# Fitting a nanobody to cystatin-B

The starting design was a nanobody of 124 residues that had no reliably predicted position on its target, the cysteine protease inhibitor cystatin-B from percomorph fish (Percomorphaceae). Nothing here was measured: every structure and every effect on binding was computed.

Starting nanobody: QVQLVESGGGLVQAGGSLRLSCAASGRTSSIKTMGWFRQAPGKEREFVAAISWLGGSTYYADSVKGRFTISRDNAKNTVYLQMNSLKPEDTAVYYCAAARLTAPELAEKLVAYWGQGTQVTVSS

Cystatin-B: MAPKMLPVSFTDPRKPDEEIRNICVQMKPEAEKKTGKDYKVFHALEYRSQVVEGVNYLIKVDIGEKDHCLHLLVYQDLSGKNTLTGVKEAKMDDPLEPFNVNTA

Folding the sequences together gives this model.
């Protein structure tokens, strides 16, 4: 009898491909709503992924600021639908790590 | 409603090459990743290689890196697995797989569609 599997960890950071850049563009309006800001620059810099029942993406996003960026948490379900589940304002050299989105 | 049909399997001597093909038909616009798995007798099915539909990024199992190449022909809705420097341990049924999401690590649980499999036998 096998024990229950531990959750799969996020991958090491990777360079975005065109699919990740497209996800980033798709998430821009919802990220702007969550931060209350309009971004002239919104480019994926790197990402990490985690297989669940679908895929969770952590994406580091260039917003045109020297010292600051965004970290996005995006859930892609088994049908390929993307949902922005979290946004974090971060320093450019902060590690791309999962973060808690439920703060009341 | 996607059908995947593999071809190109067969018997080959160690050190030889084979090229597998997988043609996709039906509602292929939903496919975002295609790849190959293999299963040797008495073993679990294992990931071999994957290619993302948009952008063409490729991913390989460590056991095949440098020997196998996955590619795609957009006009034919077909992916290929070029297998070079074949070893007896590459002997397996090779399955084409497709997923509806962008999954660089094409884990088996993400696969929406499977082919029937094609046998590859590498003799010593």
């Amino acid at each position: 009898m096998a024990p229950k599997m531990l959750p799969v960890s996020f991958t090491d950071p990777r360079k975005p491909d065109e699919e990740i850049r497209n996800i980033c563009v798709q998430m821009k309006p919802e990220a702007e709503k969550k931060t209350g800001k309009d971004y002239k620059v919104f480019h994926a810099l790197e990402y990490r992924s985690q297989v669940v029942e679908g895929v969770n993406y952590l994406i580091k996003v260039d917003i045109g600021e020297k010292d600051h960026c965004l970290h996005l948490l995006v859930y892609q379900d088994l049908s390929g639908k993307n949902t922005l589940t979290g946004v974090k304002e971060a320093k450019m050299d902060d590690p791309l790590e999962p973060f808690n989105v439920n703060t009341a | 409603q996607v059908q995947l049909v593999e071809s190109g399997g067969g018997l080959v001597q160690a050190g030889g090459s084979l090229r597998l093909s997988c043609a996709a038909s039906g509602r292929t616009s939903s496919i975002k990743t295609m790849g190959w798995f293999r299963q040797a007798p008495g073993k679990e099915r294992e990931f071999v290689a994957a290619i993302s539909w948009l952008g063409g990024s490729t991913y390989y199992a460590d056991s095949v890196k440098g020997r196998f190449t996955i590619s795609r022909d957009n006009a034919k809705n077909t992916v290929y697995l070029q297998m070079n420097s074949l070893k007896p341990e590459d002997t397996a049924v090779y399955y084409c797989a497709a997923a509806r999401l962008t999954a660089p690590e094409l884990a088996e649980k993400l696969v929406a569609y499977w082919g029937q499999g094609t046998q590859v036998t590498v003799s010593s």

Residues are numbered sequentially along each chain, without an antibody numbering scheme. Each variant was built from the running best and compared with it, beginning with the starting design.

## The CDR1 and CDR3 loops

The first swap was K32F, in the nanobody's CDR1, and its predicted effect was a looser hold on the target. It replaced a flexible, positively charged side chain with an aromatic ring. Neither version had a dependable placement on cystatin-B, so no contacts could explain the difference.

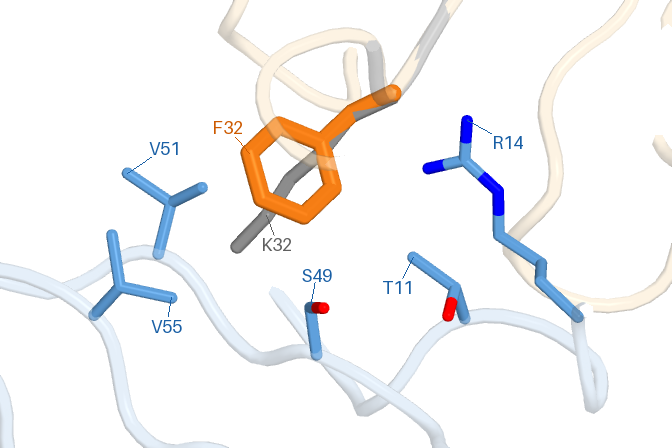
The K32F swap, with the old side chain in gray, the new one in orange, and target residues Thr11, Arg14, Ser49, Val51 and Val55 in blue. These views use one predicted model apiece and draw its polar contacts as dashes; some don't hold up in repeat predictions, and the text doesn't count them.

The verdict on P104V, in CDR3, was reduced predicted binding. Valine allows the backbone more freedom than proline does, but the binder's position remained uncertain and the cause could not be traced. Pro104 stayed.

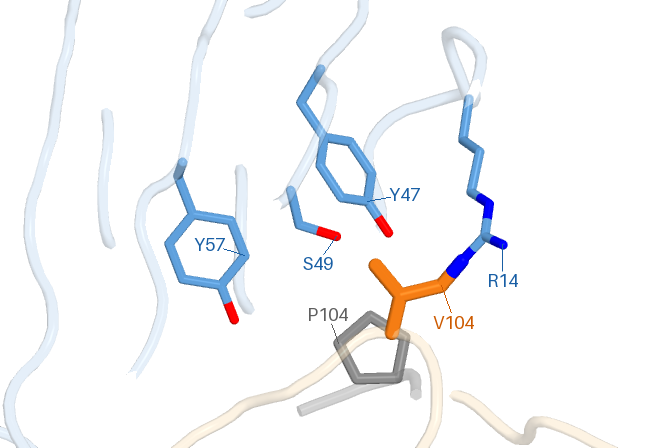
The P104V swap with target residues Arg14, Tyr47, Ser49 and Tyr57.

The L110F variant was modelled as a weaker binder than the starting design. This swap enlarged a hydrophobic side chain in CDR3, again without yielding an interface clear enough to interpret. The starting design remained the running best.

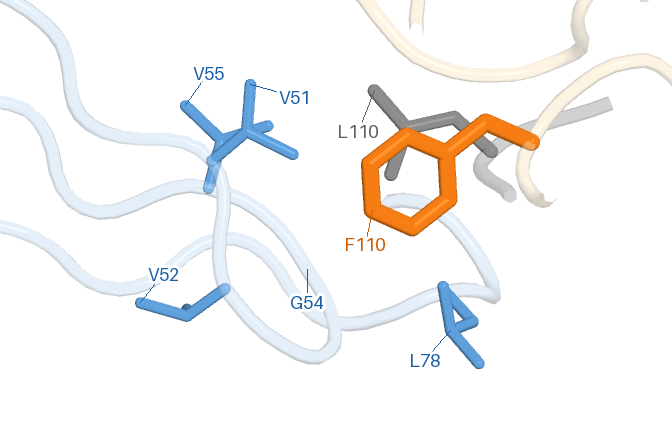
The L110F swap with target residues Val51, Val52, Gly54, Val55 and Leu78.

With T102F, also in CDR3, computed engagement of the target improved greatly, and the nanobody took up a well-defined position. Its new Phe102 lay against the target's Asp17, the helix residues Glu19 and Ile20, and the strand residues Tyr47 and Tyr57. The backbone of Phe102 formed hydrogen bonds to target Tyr57 and Gln76.

The ring probably anchored the loop between helix and sheet, covering nonpolar surface that the small, polar threonine could not. This variant became the running best.

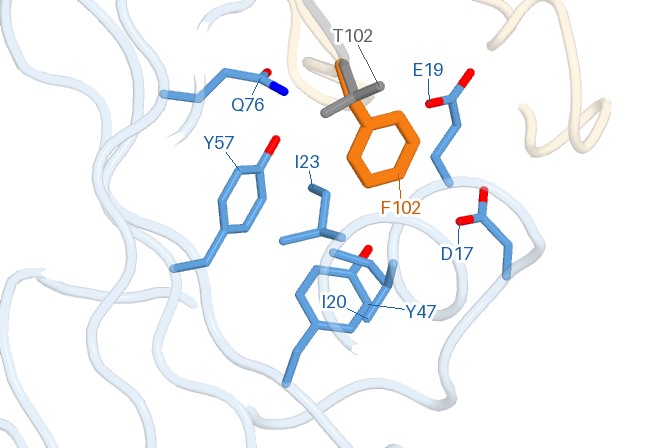
The T102F swap with target residues Asp17, Glu19, Ile20, Ile23, Tyr47, Tyr57 and Gln76.

The next swap, L110S, left the predicted hold far looser. Binder Leu110 had rested against target Val51 and Gly54, and with serine in its place the nanobody could no longer be positioned reliably. A short hydroxyl side chain covers little nonpolar surface, which suggests that the interface needed this hydrophobic contact in addition to Phe102. Leucine was kept.

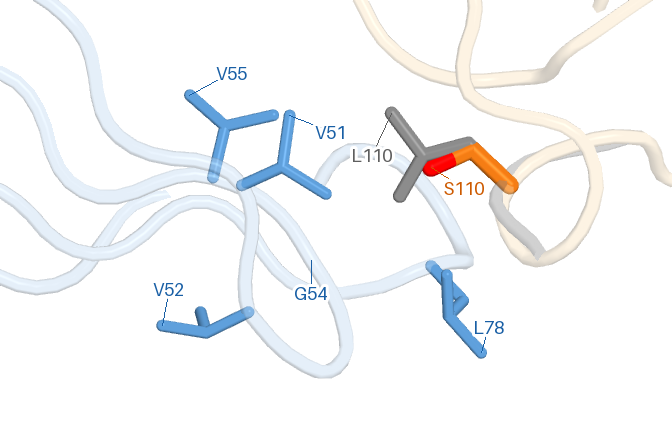
The L110S swap with target residues Val51, Val52, Gly54, Val55 and Leu78.

For L101V, in CDR3, the verdict was improved predicted binding. Leu101 had contacted target Gly54, Val55 and Gln76, whereas valine kept Val55 and Gln76 and exchanged Gly54 for Leu78. Binder Arg100 lost its contact with target Ser79 but gained a hydrogen bond to the backbone of Leu78, and the backbone of binder Ser57 gained one to target Asp17.

The shorter, beta-branched side chain may have let the nanobody seat itself more favorably. Val101 joined Phe102 in the running best.

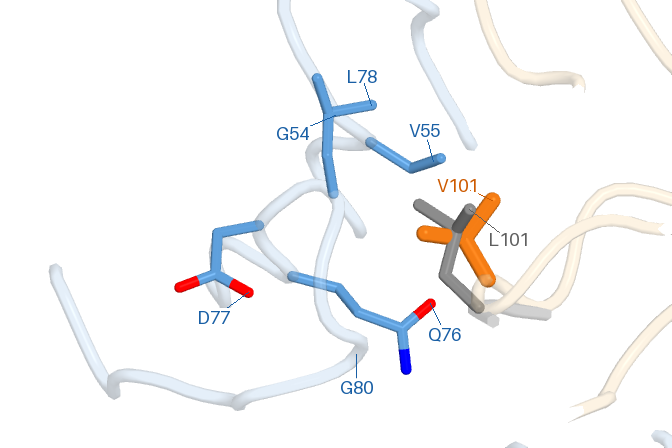
The L101V swap with target residues Gly54, Val55, Gln76, Asp77, Leu78 and Gly80.

## CDR2 and the target helix

The L54E variant was predicted to be a weaker binder than the running best. Binder Leu54 had leaned on Glu18 of the target helix, while glutamate only grazed Glu18, Glu19 and Asn22. The swap gave up close contact and brought a negative charge toward an already acidic surface, and either could account for the loss. It was not retained.

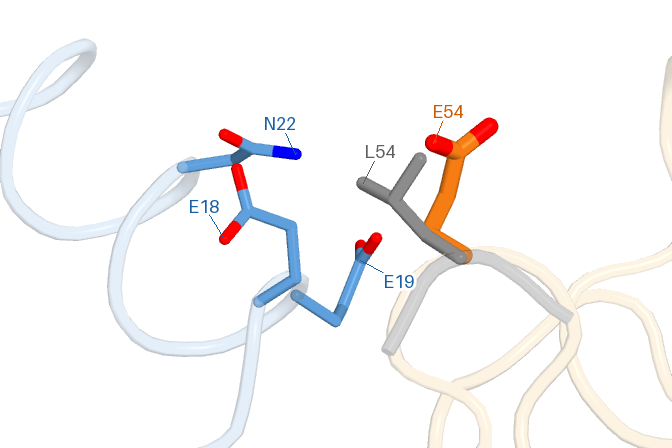
The L54E swap with target residues Glu18, Glu19 and Asn22.

With S52I, modelled engagement fell far below that of the running best. Binder Ser52 had formed a hydrogen bond to target Asp17, but isoleucine made no persistent contact with the target. Binder Ser57 also lost its side-chain and backbone hydrogen bonds to Asp17, and a new contact between binder Leu54 and target Glu19 did not compensate.

A carboxylate at an interface benefits from nearby hydrogen-bond donors, and the bulky nonpolar group apparently removed one serine's contribution while displacing the other's. Ser52 stayed.

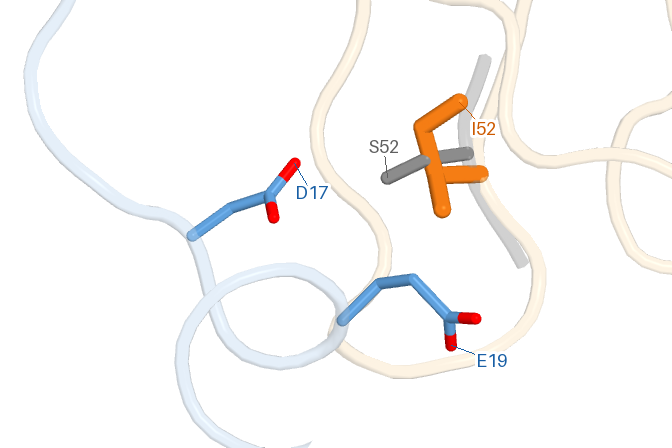
The S52I swap with target residues Asp17 and Glu19.

## CDR3 along the target's strands and loops

The swaps F102M and L110F were made together, and the predicted hold became far looser. Phe102 had occupied the site between the target's helix and sheet, while Leu110 had covered target Val51, Gly54 and Val55. The variant had no trustworthy placement.

Both replacements were hydrophobic, so shape probably mattered at one or both sites, although the pair did not reveal which. Neither swap was carried forward.

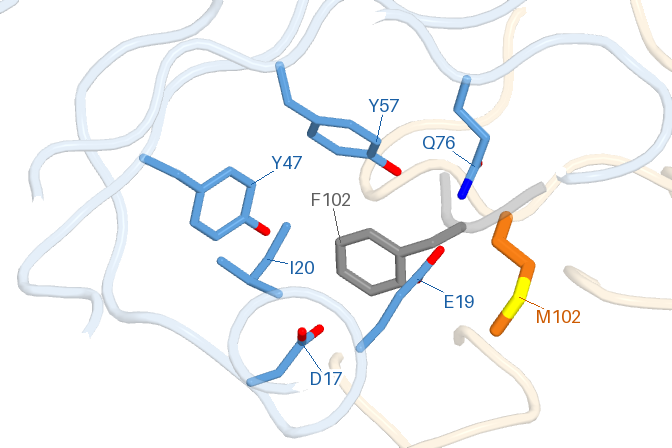
The F102M swap with target residues Asp17, Glu19, Ile20, Tyr47, Tyr57 and Gln76.

The computed verdict on K109W was reduced binding. Lys109 had touched target Val51. Tryptophan kept that contact, reached Glu53 and formed a hydrogen bond to the backbone of Val52. Elsewhere, however, packing was lost between binder Glu105 and target Arg14, binder Ala107 and target Val51, and binder Leu110 and target Val55.

The large indole seems to have made its own contacts at the expense of its neighbors in the loop. The running best kept Lys109.

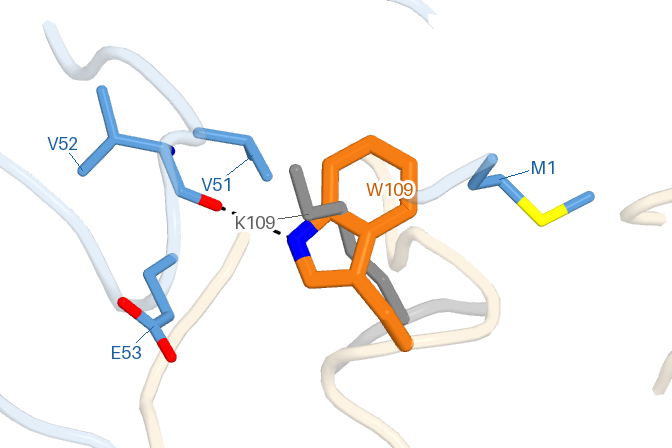
The K109W swap with target residues Met1, Val51, Val52 and Glu53.

The variant combining A103D and P104V was modelled as a stronger binder than the running best. Ala103 had only brushed target Val55, and aspartate made similarly faint contact with Ser49, Val51 and Val55. Pro104 had lacked a steady partner, whereas valine settled against target Arg14. The backbone hydrogen bond from binder Ser57 to target Asp17 was lost.

The contact with Arg14 or a change in loop shape may have helped, but neither swap can be credited alone. P104V by itself had been unfavorable in the starting design, so its effect may depend on the surrounding residues. Both swaps entered the running best.

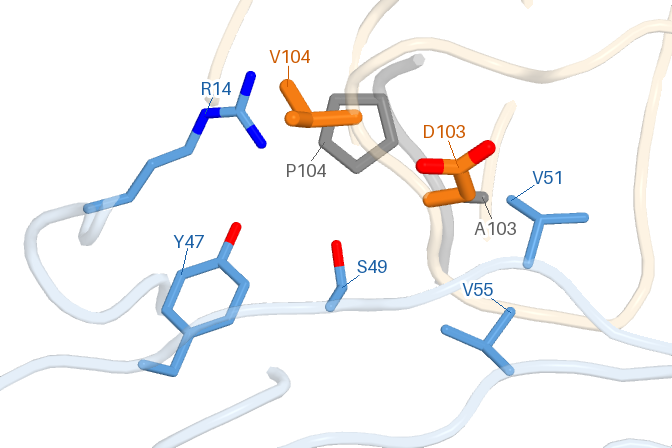
The A103D and P104V swaps with target residues Arg14, Tyr47, Ser49, Val51 and Val55.

Pairing V101L with D103T gave a much looser predicted hold. Val101 had contacted target Val55, Gln76 and Leu78, and Asp103 had skimmed the neighboring strands, but the variant had no well-defined binding position. The light contacts of Asp103 offered little explanation for so large a loss, and this comparison could not separate the swaps. Both were discarded.

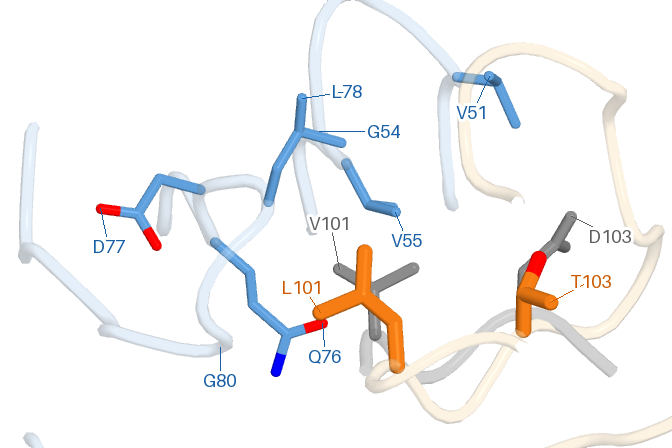
The V101L and D103T swaps with target residues including Val51, Gly54, Val55, Gln76 and Leu78.

With F102K and A107V together, computed engagement dropped sharply. The nanobody lost its dependable placement, in which Phe102 had lain between helix and sheet and Ala107 against target Val51.

Lysine might seem suited to the target's Asp17 and Glu19, but it lacks a flat ring to lay against Ile20, Tyr47 and Tyr57. Valine may also have crowded a space that fitted alanine. Either swap could have been responsible, and the running best was unchanged.

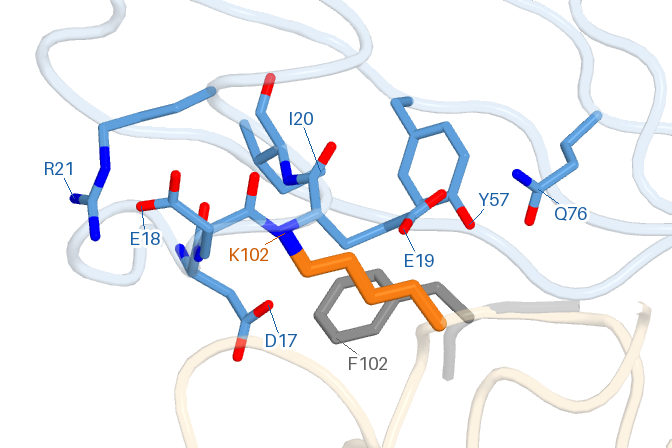
The F102K swap with target residues including Asp17, Glu19, Ile20, Tyr57 and Gln76.

The verdict on V101L alone was reduced predicted binding. Leucine retained valine's contacts with target Val55, Gln76 and Leu78 and added Gly54, so the contacts did not explain the decline. The result nevertheless agreed with the earlier gain from L101V: in both settings the smaller residue was favored, perhaps because it better suited the loop's conformation. Val101 stayed.

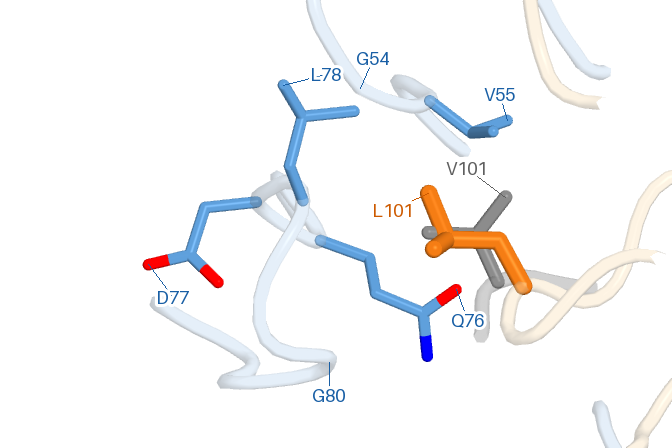
The V101L swap with target residues Gly54, Val55, Gln76, Asp77, Leu78 and Gly80.

The variant carrying V101L and E105P was predicted to be a far weaker binder than the running best, and its position on the target was unresolved. Before the swaps, Val101 had sat against target Val55, Gln76 and Leu78, and Glu105 had lain along target Arg14 and formed a salt bridge with it.

Because V101L alone had cost less, E105P probably added to the damage. Proline cannot form the salt bridge and also constrains the backbone. The variant was set aside.

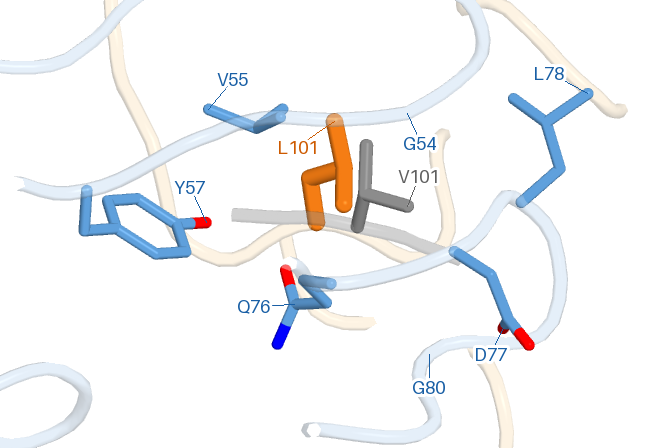
The V101L swap with target residues including Gly54, Val55, Tyr57, Gln76 and Leu78.

With D103F and L110I, modelled engagement was greatly reduced, and no reliable binding position emerged. Asp103 had lightly touched target Ser49, Val51 and Val55, while Leu110 had fitted against Val51, Gly54 and Val55. Phenylalanine may have been too bulky, or isoleucine's different branching may have spoiled the fit, but the effects could not be separated. Neither swap was kept.

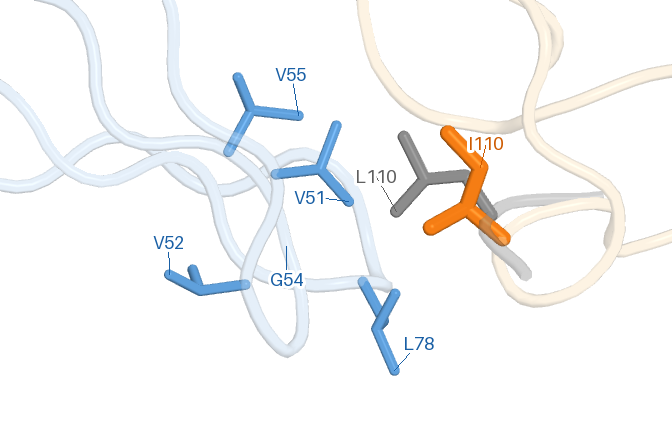
The L110I swap with target residues Val51, Val52, Gly54, Val55 and Leu78.

## The whole interface

The best design overall carried L101V, T102F, A103D and P104V, consecutive swaps in CDR3. It had a confidently modelled interface and was predicted to bind far better than the starting design.

Final nanobody: QVQLVESGGGLVQAGGSLRLSCAASGRTSSIKTMGWFRQAPGKEREFVAAISWLGGSTYYADSVKGRFTISRDNAKNTVYLQMNSLKPEDTAVYYCAAARVFDVELAEKLVAYWGQGTQVTVSS

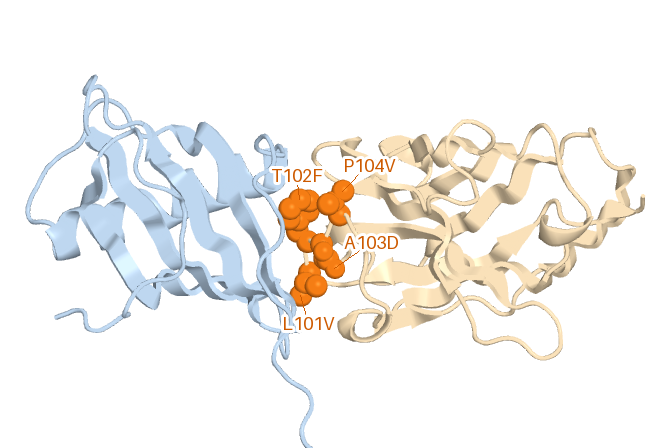
The final complex, with cystatin-B in pale blue, the nanobody in pale orange, and the side chains that differ from the start as orange spheres.

For this target, the predictions favor a CDR3 with phenylalanine at position 102, its ring between the target's helix and sheet and its backbone hydrogen-bonded to Tyr57 and Gln76. Around it they favor modestly sized hydrophobic residues: valine at 101 against target Val55, Gln76 and Leu78, and leucine at 110 against target Val51, Gly54 and Val55. Binder Ala107 and Lys109 also covered Val51, while Asp103 and Val104 were supported only as a pair.

The target's charged residues appear to want complementary partners. In the final model, binder Ser52 and Ser57 formed hydrogen bonds to target Asp17, binder Lys32 formed a salt bridge with target Glu19, and binder Glu105 formed one with target Arg14. Beside target Glu18, leucine at binder position 54 was favored over glutamate.

The predictions argue against nonpolar bulk at binder position 52, negative charge facing the acidic helix, tryptophan at 109, a small polar residue at 110 and, probably, proline at 105. Even a conservative swap deserves care, since leucine at 101 touched more of the target than valine did and was still predicted to bind less well.